# Swapping side chains on a nanobody against a TlpA family reductase

The starting design was a 114-residue nanobody (VHH) modelled against a largely helical patch of its target, a TlpA family protein disulfide reductase from Verrucomicrobiaceae. All structures and outcomes here were computed rather than measured, and remain unverified predictions.

Target sequence: MKKALFVCALLALPGLGLAKDKKEETAVPSASVDQVRWGTPANEAAFDKDQLKGKVVVVEQWGVHCAPCIASLPNLAKMAKTYEKSGLVIVGLESQNGSKEEITKLINDARVKYPIQSGGSVPVSSSGIPHALVFGADGKLTWHGNPHDEDFEKEVKKALREAKAGAKTESKL

Starting nanobody: QVQLVETGGGLVQPGGSLRLSCTASGFSFDDAWMTWYRQAPGKQRELVAVISSDGKITNYTDSVRGRFTISRDNTKNMVYLQMNSLKPEDTAVYYCNVWWRKSWGQGTQVTVSS

In silico complex, binder last:
């Protein structure tokens, strides 16, 4: 079962109907990019929280001692580059107290150019890291989960398409 | 077409060693981070180790740290997993992969048994 859908963690609550239907996609928590508590810069990439308006924002919690987090870095670097002109911003929050030297070695080797921060927190809990949150251009959370999940990139692309559609509507006003 | 072929599995006693090999073709191996995963019967596939494209960064899941060593030879397009001090819990099918690929090969069976 390589589909990285981890929602089976809902098994523990009898009244939630584990067996009622297949997983429904209506359960994304209500959250906003404004609720992210930003950390301190850990690389030289520019970051200005006020310039996130109108962007699709991915916030990714990771750590320097987390093998799956490290394994995801090349894909995140590629996504950030590929979708930059489409309005994607990725910000990494390093959450294992990595030194600047440890962080720098990893992100340089993975060719990460997007902002990396030490610390910070997100408004949605997870069972562990790596954990990614996708915020649409309106600032609302549209997806969260493990960035190894096959749905991660699909949900980023969906948010980018919706941002493009919303921009056309606003420009007509 | 990407091909990743795992070899080197087998039956070994607890405390023994095995070296797995992964032969890669069909992509720019020198630019690719590589991984080893394993899947035990009835369990989800889990990451075991990761290695950067030049081999200078390695990391491991906690259960194998200090016992397993990932390495690569970019002249041969090969990735290796040296497994020492093997335990019954290491019994699984082992797979290598490249960071962007979502599909899996046949893997190689490792069985650690008295």
């Amino acid at each position: 079962m390589k589909k990285a859908l981890f929602v089976c963690a809902l098994l523990a609550l009898p009244g939630l109907g584990l067996a009622k239907d297949k997983k429904e996609e209506t359960a994304v928590p209500s959250a906003s990019v404004d609720q992210v508590r930003w950390g301190t810069p850990a690389n030289e990439a520019a970051f200005d929280k006020d310039q996130l308006k109108g962007k699709v924002v991915v916030v990714e919690q990771w750590g320097v001692h987390c093998a799956p987090c490290i394994a995801s870095l090349p894909n995140l670097a590629k996504m950030a580059k590929t979708y930059e002109k489409s309005g994607l911003v990725i910000v990494g929050l390093e959450s294992q107290n990595g030194s600047k030297e440890e962080i720098t070695k990893l992100i340089n080797d993975a060719r990460v150019k997007y902002p990396i921060q030490s610390g910070g927190s997100v408004p949605v809990s997870s069972s562990g890291i790596p954990h990614a949150l996708v915020f649409g251009a309106d600032g609302k959370l549209t997806w969260h989960g493990n960035p190894h999940d096959e749905d991660f990139e699909k949900e980023v692309k969906k948010a980018l398409r919706e941002a493009k559609a919303g921009a056309k509507t606003e420009s007509k006003l | 077409q990407v091909q990743l072929v795992e070899t080197g599995g087998g039956l070994v006693q607890p405390g023994g060693s095995l070296r797995l090999s992964c032969t890669a073709s069909g992509f720019s191996f020198d630019d690719a981070w590589m991984t080893w995963y394993r899947q035990a019967p009835g369990k989800q596939r889990e990451l075991v180790a990761v290695i950067s494209s030049d081999g200078k960064i390695t990391n491991y899941t906690d259960s194998v740290r200090g016992r397993f060593t990932i390495s690569r030879d970019n002249t041969k397009n090969m990735v290796y997993l040296q497994m020492n001090s093997l335990k019954p819990e290491d019994t699984a099918v082992y797979y290598c992969n490249v960071w962007w690929r979502k599909s899996w090969g046949q893997g190689t069976q490792v069985t650690v048994s008295s």

Numbering runs sequentially along each chain, not by an antibody scheme. The nanobody's framework residue Leu47, with Val50 and Asn59 of CDR2, covered the target's Ala67, Pro68, Ile70 and Ala71. Trp99 of CDR3 lay further along, on target Pro74, Asn75 and Lys78. Ile57 of CDR2 rested on another helical stretch, at target Lys105, Leu106 and Asp109, and Trp33 of CDR1 spanned both stretches. The binder's Asp54 sat near the like charge of target Asp109.

Each variant was built from, and compared with, the current lead, meaning the best design up to that point.

## Variant 1: p.Ser52His and p.Lys56Asn

Both swaps were in CDR2, where Ser52 grazed the target's Asp109 and Lys56 grazed its Lys105. The variant was predicted to bind far worse, and the starting design remained the lead. No reliable pose emerged, so there were no new contacts to read. Histidine may have been too bulky for serine's place, but either swap could have been responsible.

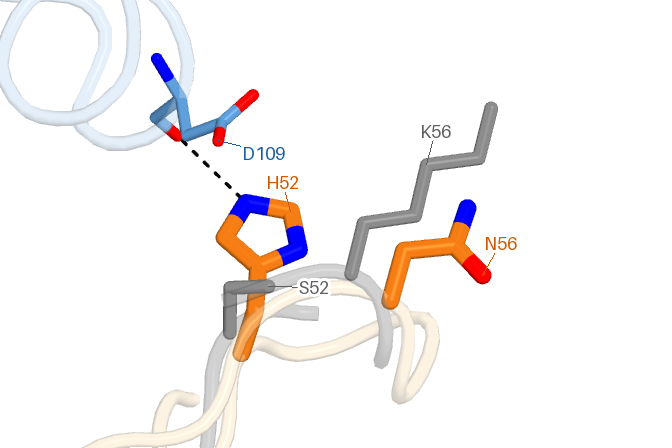
The sites of p.Ser52His and p.Lys56Asn near target Asp109, with old side chains in gray, new ones in orange and target residues in blue. Throughout, dashed lines are the polar contacts of just the one model drawn; the text follows the consensus of the predictions, so the two can differ.

## Variant 2: p.Trp33Glu and p.Ile57Val

Trp33 lay against target Ile70, Pro74, Asp109 and Ala110, and Ile57 against target Lys105, Leu106 and Asp109. Predicted affinity fell steeply, and the pair was dropped. Again the binder could not be placed with confidence. Glutamate would have put a negative charge beside a greasy surface and an aspartate, while valine offered less packing surface, so both were plausible causes.

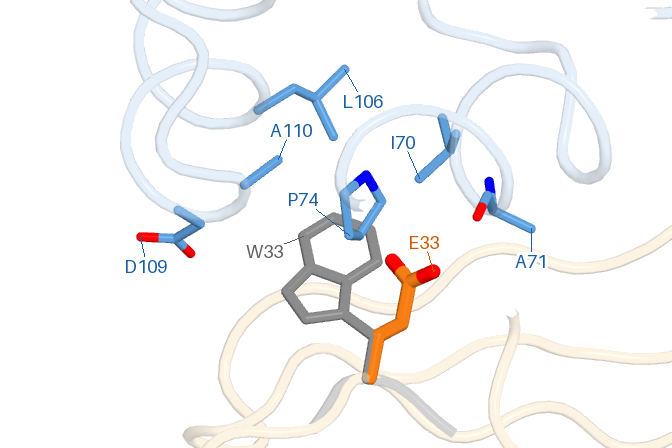
The p.Trp33Glu swap, overlaid on the earlier pose, among target Ile70, Pro74, Asp109 and Ala110.

## Variant 3: p.Lys56Ser

This time Lys56, with its glancing contact to target Lys105, was changed alone. The modelled interface improved greatly, and the variant became the current lead. Ser56 hydrogen-bonded to both Lys105 and Asp109 of the target. The likely explanation was that a small hydroxyl group, able to donate and accept hydrogen bonds, suited these oppositely charged partners better than a long side chain that could repel the target's lysine.

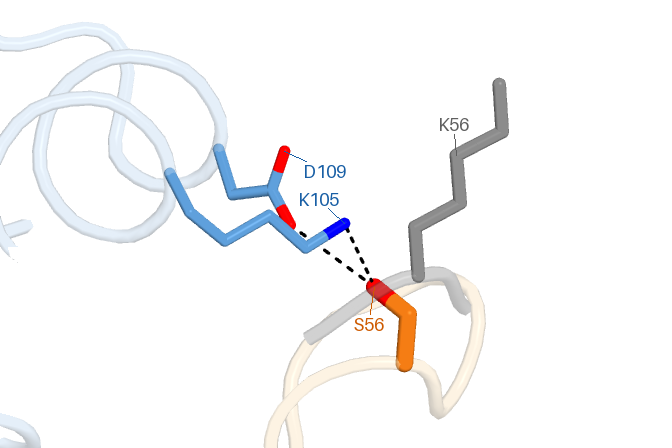
The p.Lys56Ser swap beside target Lys105 and Asp109.

## Variant 4: p.Thr35Tyr and p.Ile57Arg

Thr35 of CDR1 only brushed target Ala71, whereas Ile57 nestled against target Lys105, Leu106 and Asp109. The pair was predicted to bind worse and was not kept. The nanobody adopted a different pose, with Tyr35 against target Pro68 and hydrogen-bonded to target Asn146, and Arg57 forming salt bridges to target Asp149 and Asp151. These attractive contacts apparently did not make up for abandoning the original fit.

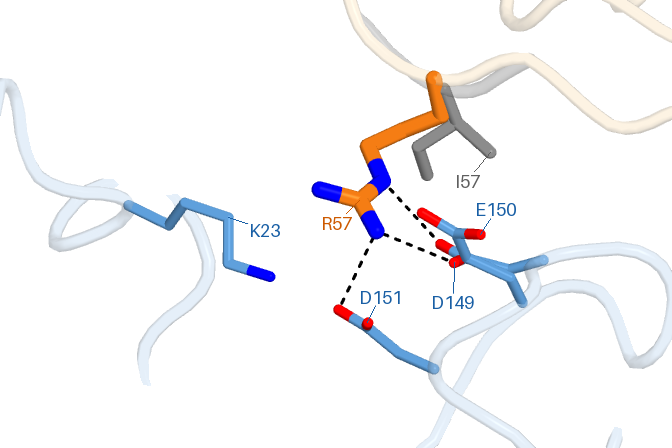
The p.Ile57Arg swap near target Asp149, Glu150 and Asp151, with the old binder overlaid on the new pose.

## Variant 5: p.Trp100Asn

Trp100 of CDR3 had no lasting contact with the target. Replacing it lowered predicted affinity, so the tryptophan stayed. Asn100 touched and hydrogen-bonded to target His148, and the binder's Lys102 reached target Glu150, but Trp99 lost its packing on target Pro74 and Asn75. This suggested that a residue with no contacts of its own can help position its neighbour.

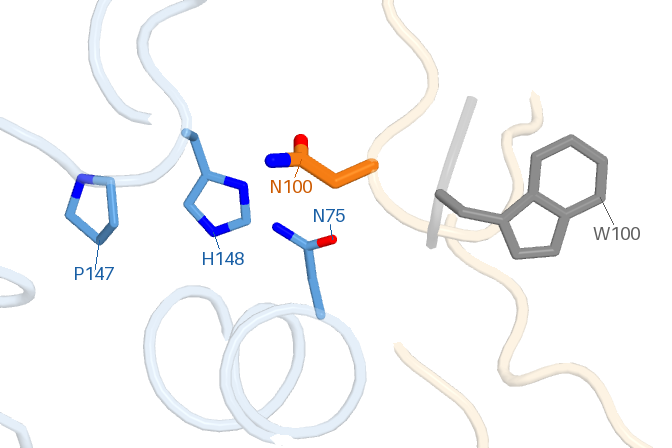
The p.Trp100Asn swap near target Asn75, Pro147 and His148, with the old binder overlaid on the new pose.

## Variant 6: p.Val50Pro and p.Asn59Leu

Val50 sat on target Ile70 and Ala71, and Asn59 on target Ala67 and Ile70. With both changed, the modelled interface deteriorated sharply, and the lead stood. Pro50 met target Ala67 and Ala71, while Leu59 extended its position's reach to target His65 and Cys66. At target Asp109, a hydrogen bond from Trp33 appeared and the one from Ser56 vanished. Proline, which cannot donate a backbone hydrogen bond, may have disturbed the strand leading into CDR2, although it was not tested alone.

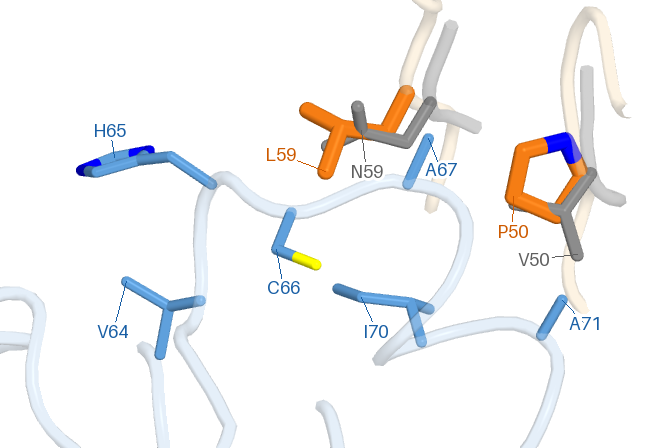
The p.Val50Pro and p.Asn59Leu swaps facing target His65, Cys66, Ala67, Ile70 and Ala71.

## Variant 7: p.Thr35Asp and p.Asn59Asp

Aspartates replaced Thr35, at the margin of target Ala71, and Asn59, on target Ala67 and Ile70. Predicted affinity was lower, and neither was retained. Asp35 still only skimmed target Ala71. Asp59 kept the old packing and added a hydrogen bond to the backbone of target Ala67, while Leu47 regained contact with target Ala71. The contacts did not explain the decline, but taking charges out of water beside a nonpolar patch may have been costly.

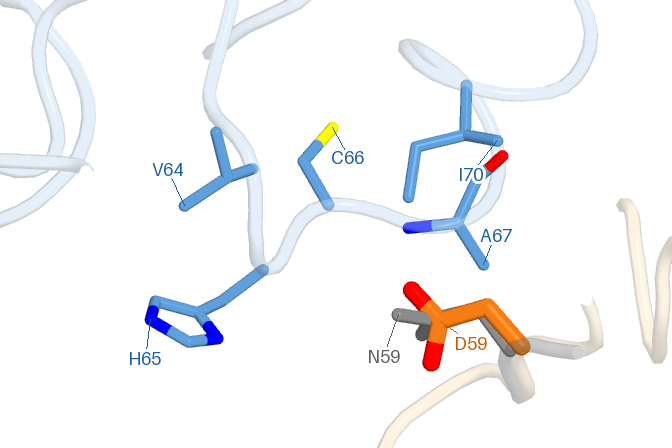
The p.Asn59Asp swap near target His65, Cys66, Ala67 and Ile70.

## Variant 8: p.Ser28Thr and p.Asn59Ala

Ser28 of CDR1 made no steady target contact, and Asn59 still leaned on target Ala67 and Ile70. This variant was predicted to bind better and took over as the current lead, with both swaps. Thr28 likewise stayed clear of the target, and Ala59 touched only target Ala67. Leu47 picked up target Ala71 as Val50 let go of target Ile70. A small nonpolar side chain may have sat more comfortably here than an amide, though a contribution from Thr28 could not be excluded.

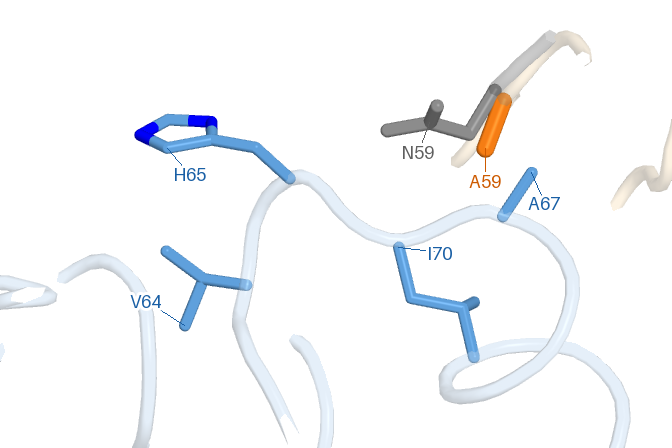
The p.Asn59Ala swap near target His65, Ala67 and Ile70.

## Variant 9: p.Ala59Asn and p.Trp99Pro

Ala59, on target Ala67, reverted to asparagine, and proline replaced Trp99, which covered target Pro74, Asn75 and Lys78. Predicted affinity was about the same, so the lead was unchanged. Asn59 recovered target Ile70, while Pro99 held only target Pro74. Elsewhere, the framework's Tyr37 hydrogen-bonded to target His148 and Trp100 settled on target Lys78. The swaps might each have been neutral, or their effects might have cancelled.

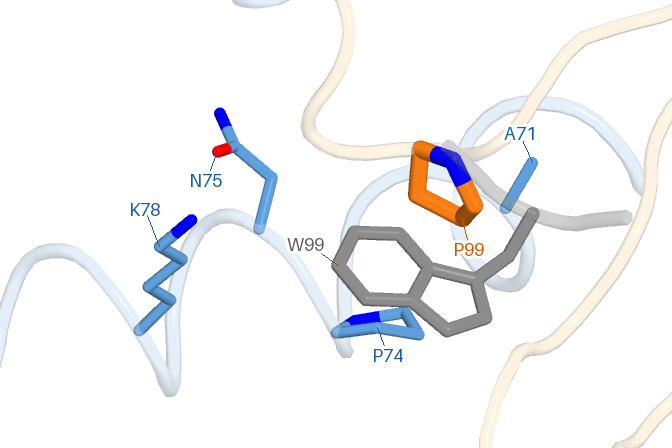
The p.Trp99Pro swap beside target Ala71, Pro74, Asn75 and Lys78.

## Variant 10: p.Trp33Lys and p.Ser52Tyr

In the current lead, Trp33 covered target Ile70, Pro74, Asp109 and Ala110 and hydrogen-bonded to that aspartate's backbone, while Ser52 made only slight contact with the same aspartate. A large deterioration of the modelled interface followed, and both swaps were discarded.

The pose shifted. Lys33 formed a salt bridge with target Asp109, and Tyr52 hydrogen-bonded to it while lying on target Lys105 and Leu106. The binder's Asp54 also paired with target Lys105. However, Leu47 left target Pro68 and Ala71, and Val50 moved from target Ala71 to Ala67. The new polar contacts were probably poor compensation for the lost hydrophobic packing.

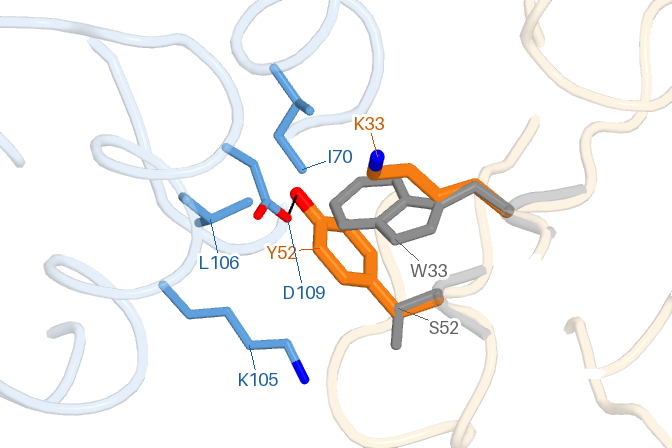
The p.Trp33Lys and p.Ser52Tyr swaps near target Ile70, Lys105, Leu106 and Asp109, with the old binder overlaid on the new pose.

## Variant 11: p.Trp33Phe and p.Ser56Ala

These swaps altered Trp33, which spanned the two helical stretches, and Ser56, which hydrogen-bonded to target Lys105 and Asp109. The resulting nanobody was predicted to bind much worse and was set aside. Phe33 kept tryptophan's packing partners but had no ring NH to offer the backbone of target Asp109, and Ala56 merely brushed target Lys105. Val50 gained target Ala67 and Ile70, but Leu47 lost target Ala71 and Ile57 lost target Asp109. The missing hydrogen bonds probably mattered, though the cost could not be divided between the swaps.

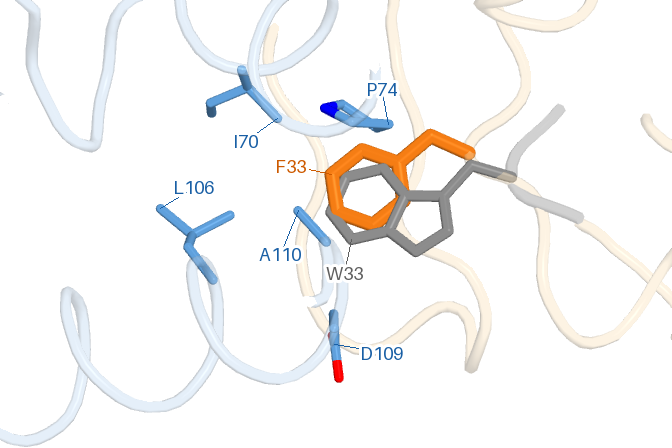
The p.Trp33Phe swap among target Ile70, Pro74, Asp109 and Ala110.

## Variant 12: p.Val50Leu and p.Asp54Tyr

Val50 rested on target Ala71, and Asp54 lay near the negative charge of target Asp109. The modelled interface deteriorated, leaving the current lead in place. Leu50 spread over target Ala67, Ile70 and Ala71, while Tyr54 found no steady partner. Trp33 gained a hydrogen bond to target Asp109, and Ser56 now bonded to target Lys105 through backbone, in place of its earlier bond. Wider packing and the removal of a like charge both looked helpful, so the contacts gave no clear reason for the result.

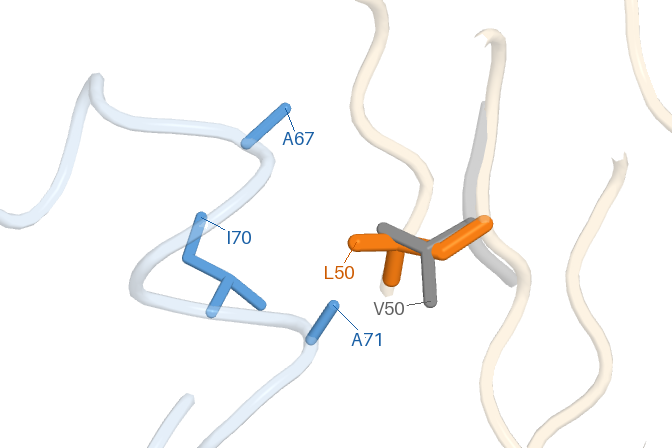
The p.Val50Leu swap facing target Ala67, Ile70 and Ala71.

## Variant 13: p.Ser56Ile and p.Ile57Leu

Ser56 hydrogen-bonded to target Lys105 and Asp109, and its neighbour Ile57 lay against both and against target Leu106. Predicted affinity was far lower with these swaps, and they went no further. Ile56 only grazed target Lys105, and Leu57 kept target Leu106 and Asp109 but not the lysine. Losing the hydroxyl was a likely cause, as in variant 11, though leucine's different branching may also have counted.

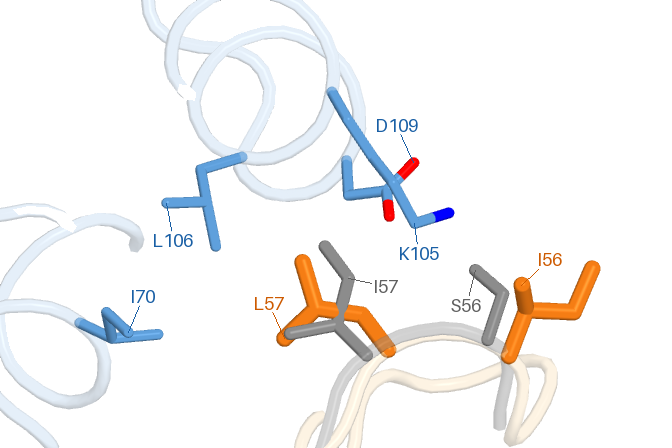
The p.Ser56Ile and p.Ile57Leu swaps beside target Lys105, Leu106 and Asp109.

## Variant 14: p.Trp99Pro and p.Lys102Tyr

In CDR3, Trp99 lay on target Pro74, Asn75 and Lys78, and Lys102 just reached target Glu153. The modelled interface improved, making this the current lead. Pro99 retained target Pro74, and Trp100 took over target Asn75 and Lys78. Tyr102 hydrogen-bonded to target Asn75 and rested on target Glu150, while Tyr37 bonded to target His148. Proline may have let the loop repack, as in variant 9, with tyrosine adding a foothold, but neither swap was tested alone.

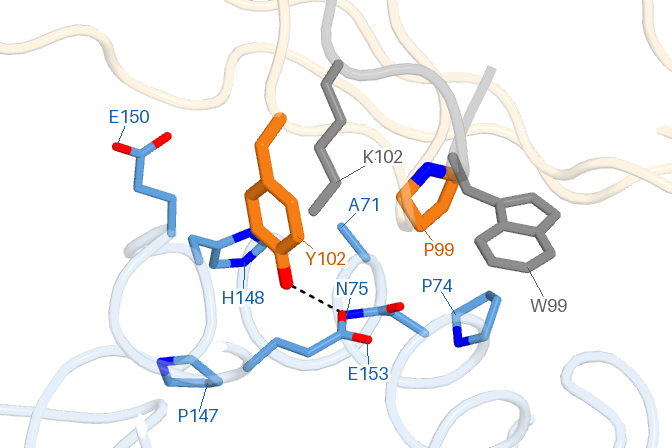
The p.Trp99Pro and p.Lys102Tyr swaps near target Pro74, Asn75, His148, Glu150 and Glu153.

## Variant 15: p.Val50Ile

This swap added one carbon to Val50, which touched target Ala71. The variant was predicted to bind far worse, and valine was kept. Ile50 met the same target residue, but Tyr37 lost its hydrogen bond to target His148. The extra bulk may have nudged the nanobody out of position, although the contacts hardly accounted for so large a drop.

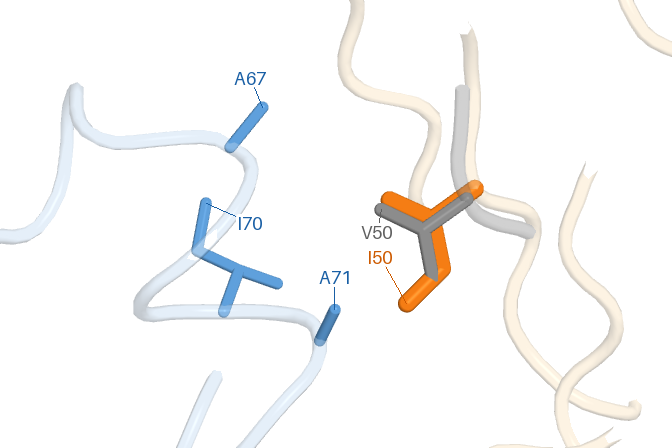
The p.Val50Ile swap facing target Ala67, Ile70 and Ala71.

## The resulting design

The best design overall was variant 14, carrying p.Ser28Thr, p.Lys56Ser, p.Asn59Ala, p.Trp99Pro and p.Lys102Tyr. It was predicted to bind far better than the starting design. Its interface was modelled with confidence and included a salt bridge from the binder's Asp31 to target Arg111.

Final nanobody: QVQLVETGGGLVQPGGSLRLSCTASGFTFDDAWMTWYRQAPGKQRELVAVISSDGSITAYTDSVRGRFTISRDNTKNMVYLQMNSLKPEDTAVYYCNVPWRYSWGQGTQVTVSS

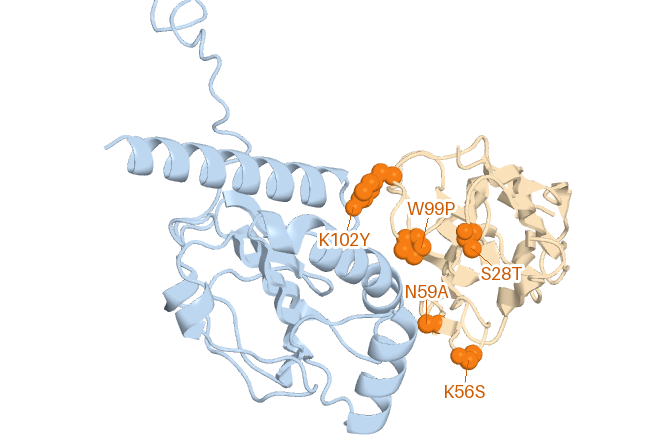
The whole final complex, with the target in pale blue, the binder in pale orange and the side chains that differ from the start as orange spheres.

## What this target wants from a binder

The predictions favored closely fitted nonpolar packing on the target's surface from Ala67 to Pro74, supplied by the binder's Trp33, Leu47, Val50 and a small Ala59. At target Lys105, Leu106 and Asp109, they favored Ile57 for packing and the small hydroxyl of Ser56 for hydrogen bonding, the clearest single gain. Around target Asn75, Lys78, His148 and Glu150, they favored Pro99 combined with the aromatic Trp100, Tyr102 and Tyr37.

The predictions argued against isoleucine at binder position 50, asparagine at 100 and lysine at 56. On the weaker evidence of paired swaps, they also discouraged replacing Trp33 or Ile57, enlarging Ser52, removing the Ser56 hydroxyl and placing aspartates against the nonpolar patch. Extra contacts, even salt bridges, did not raise predicted affinity when they came with a displaced pose.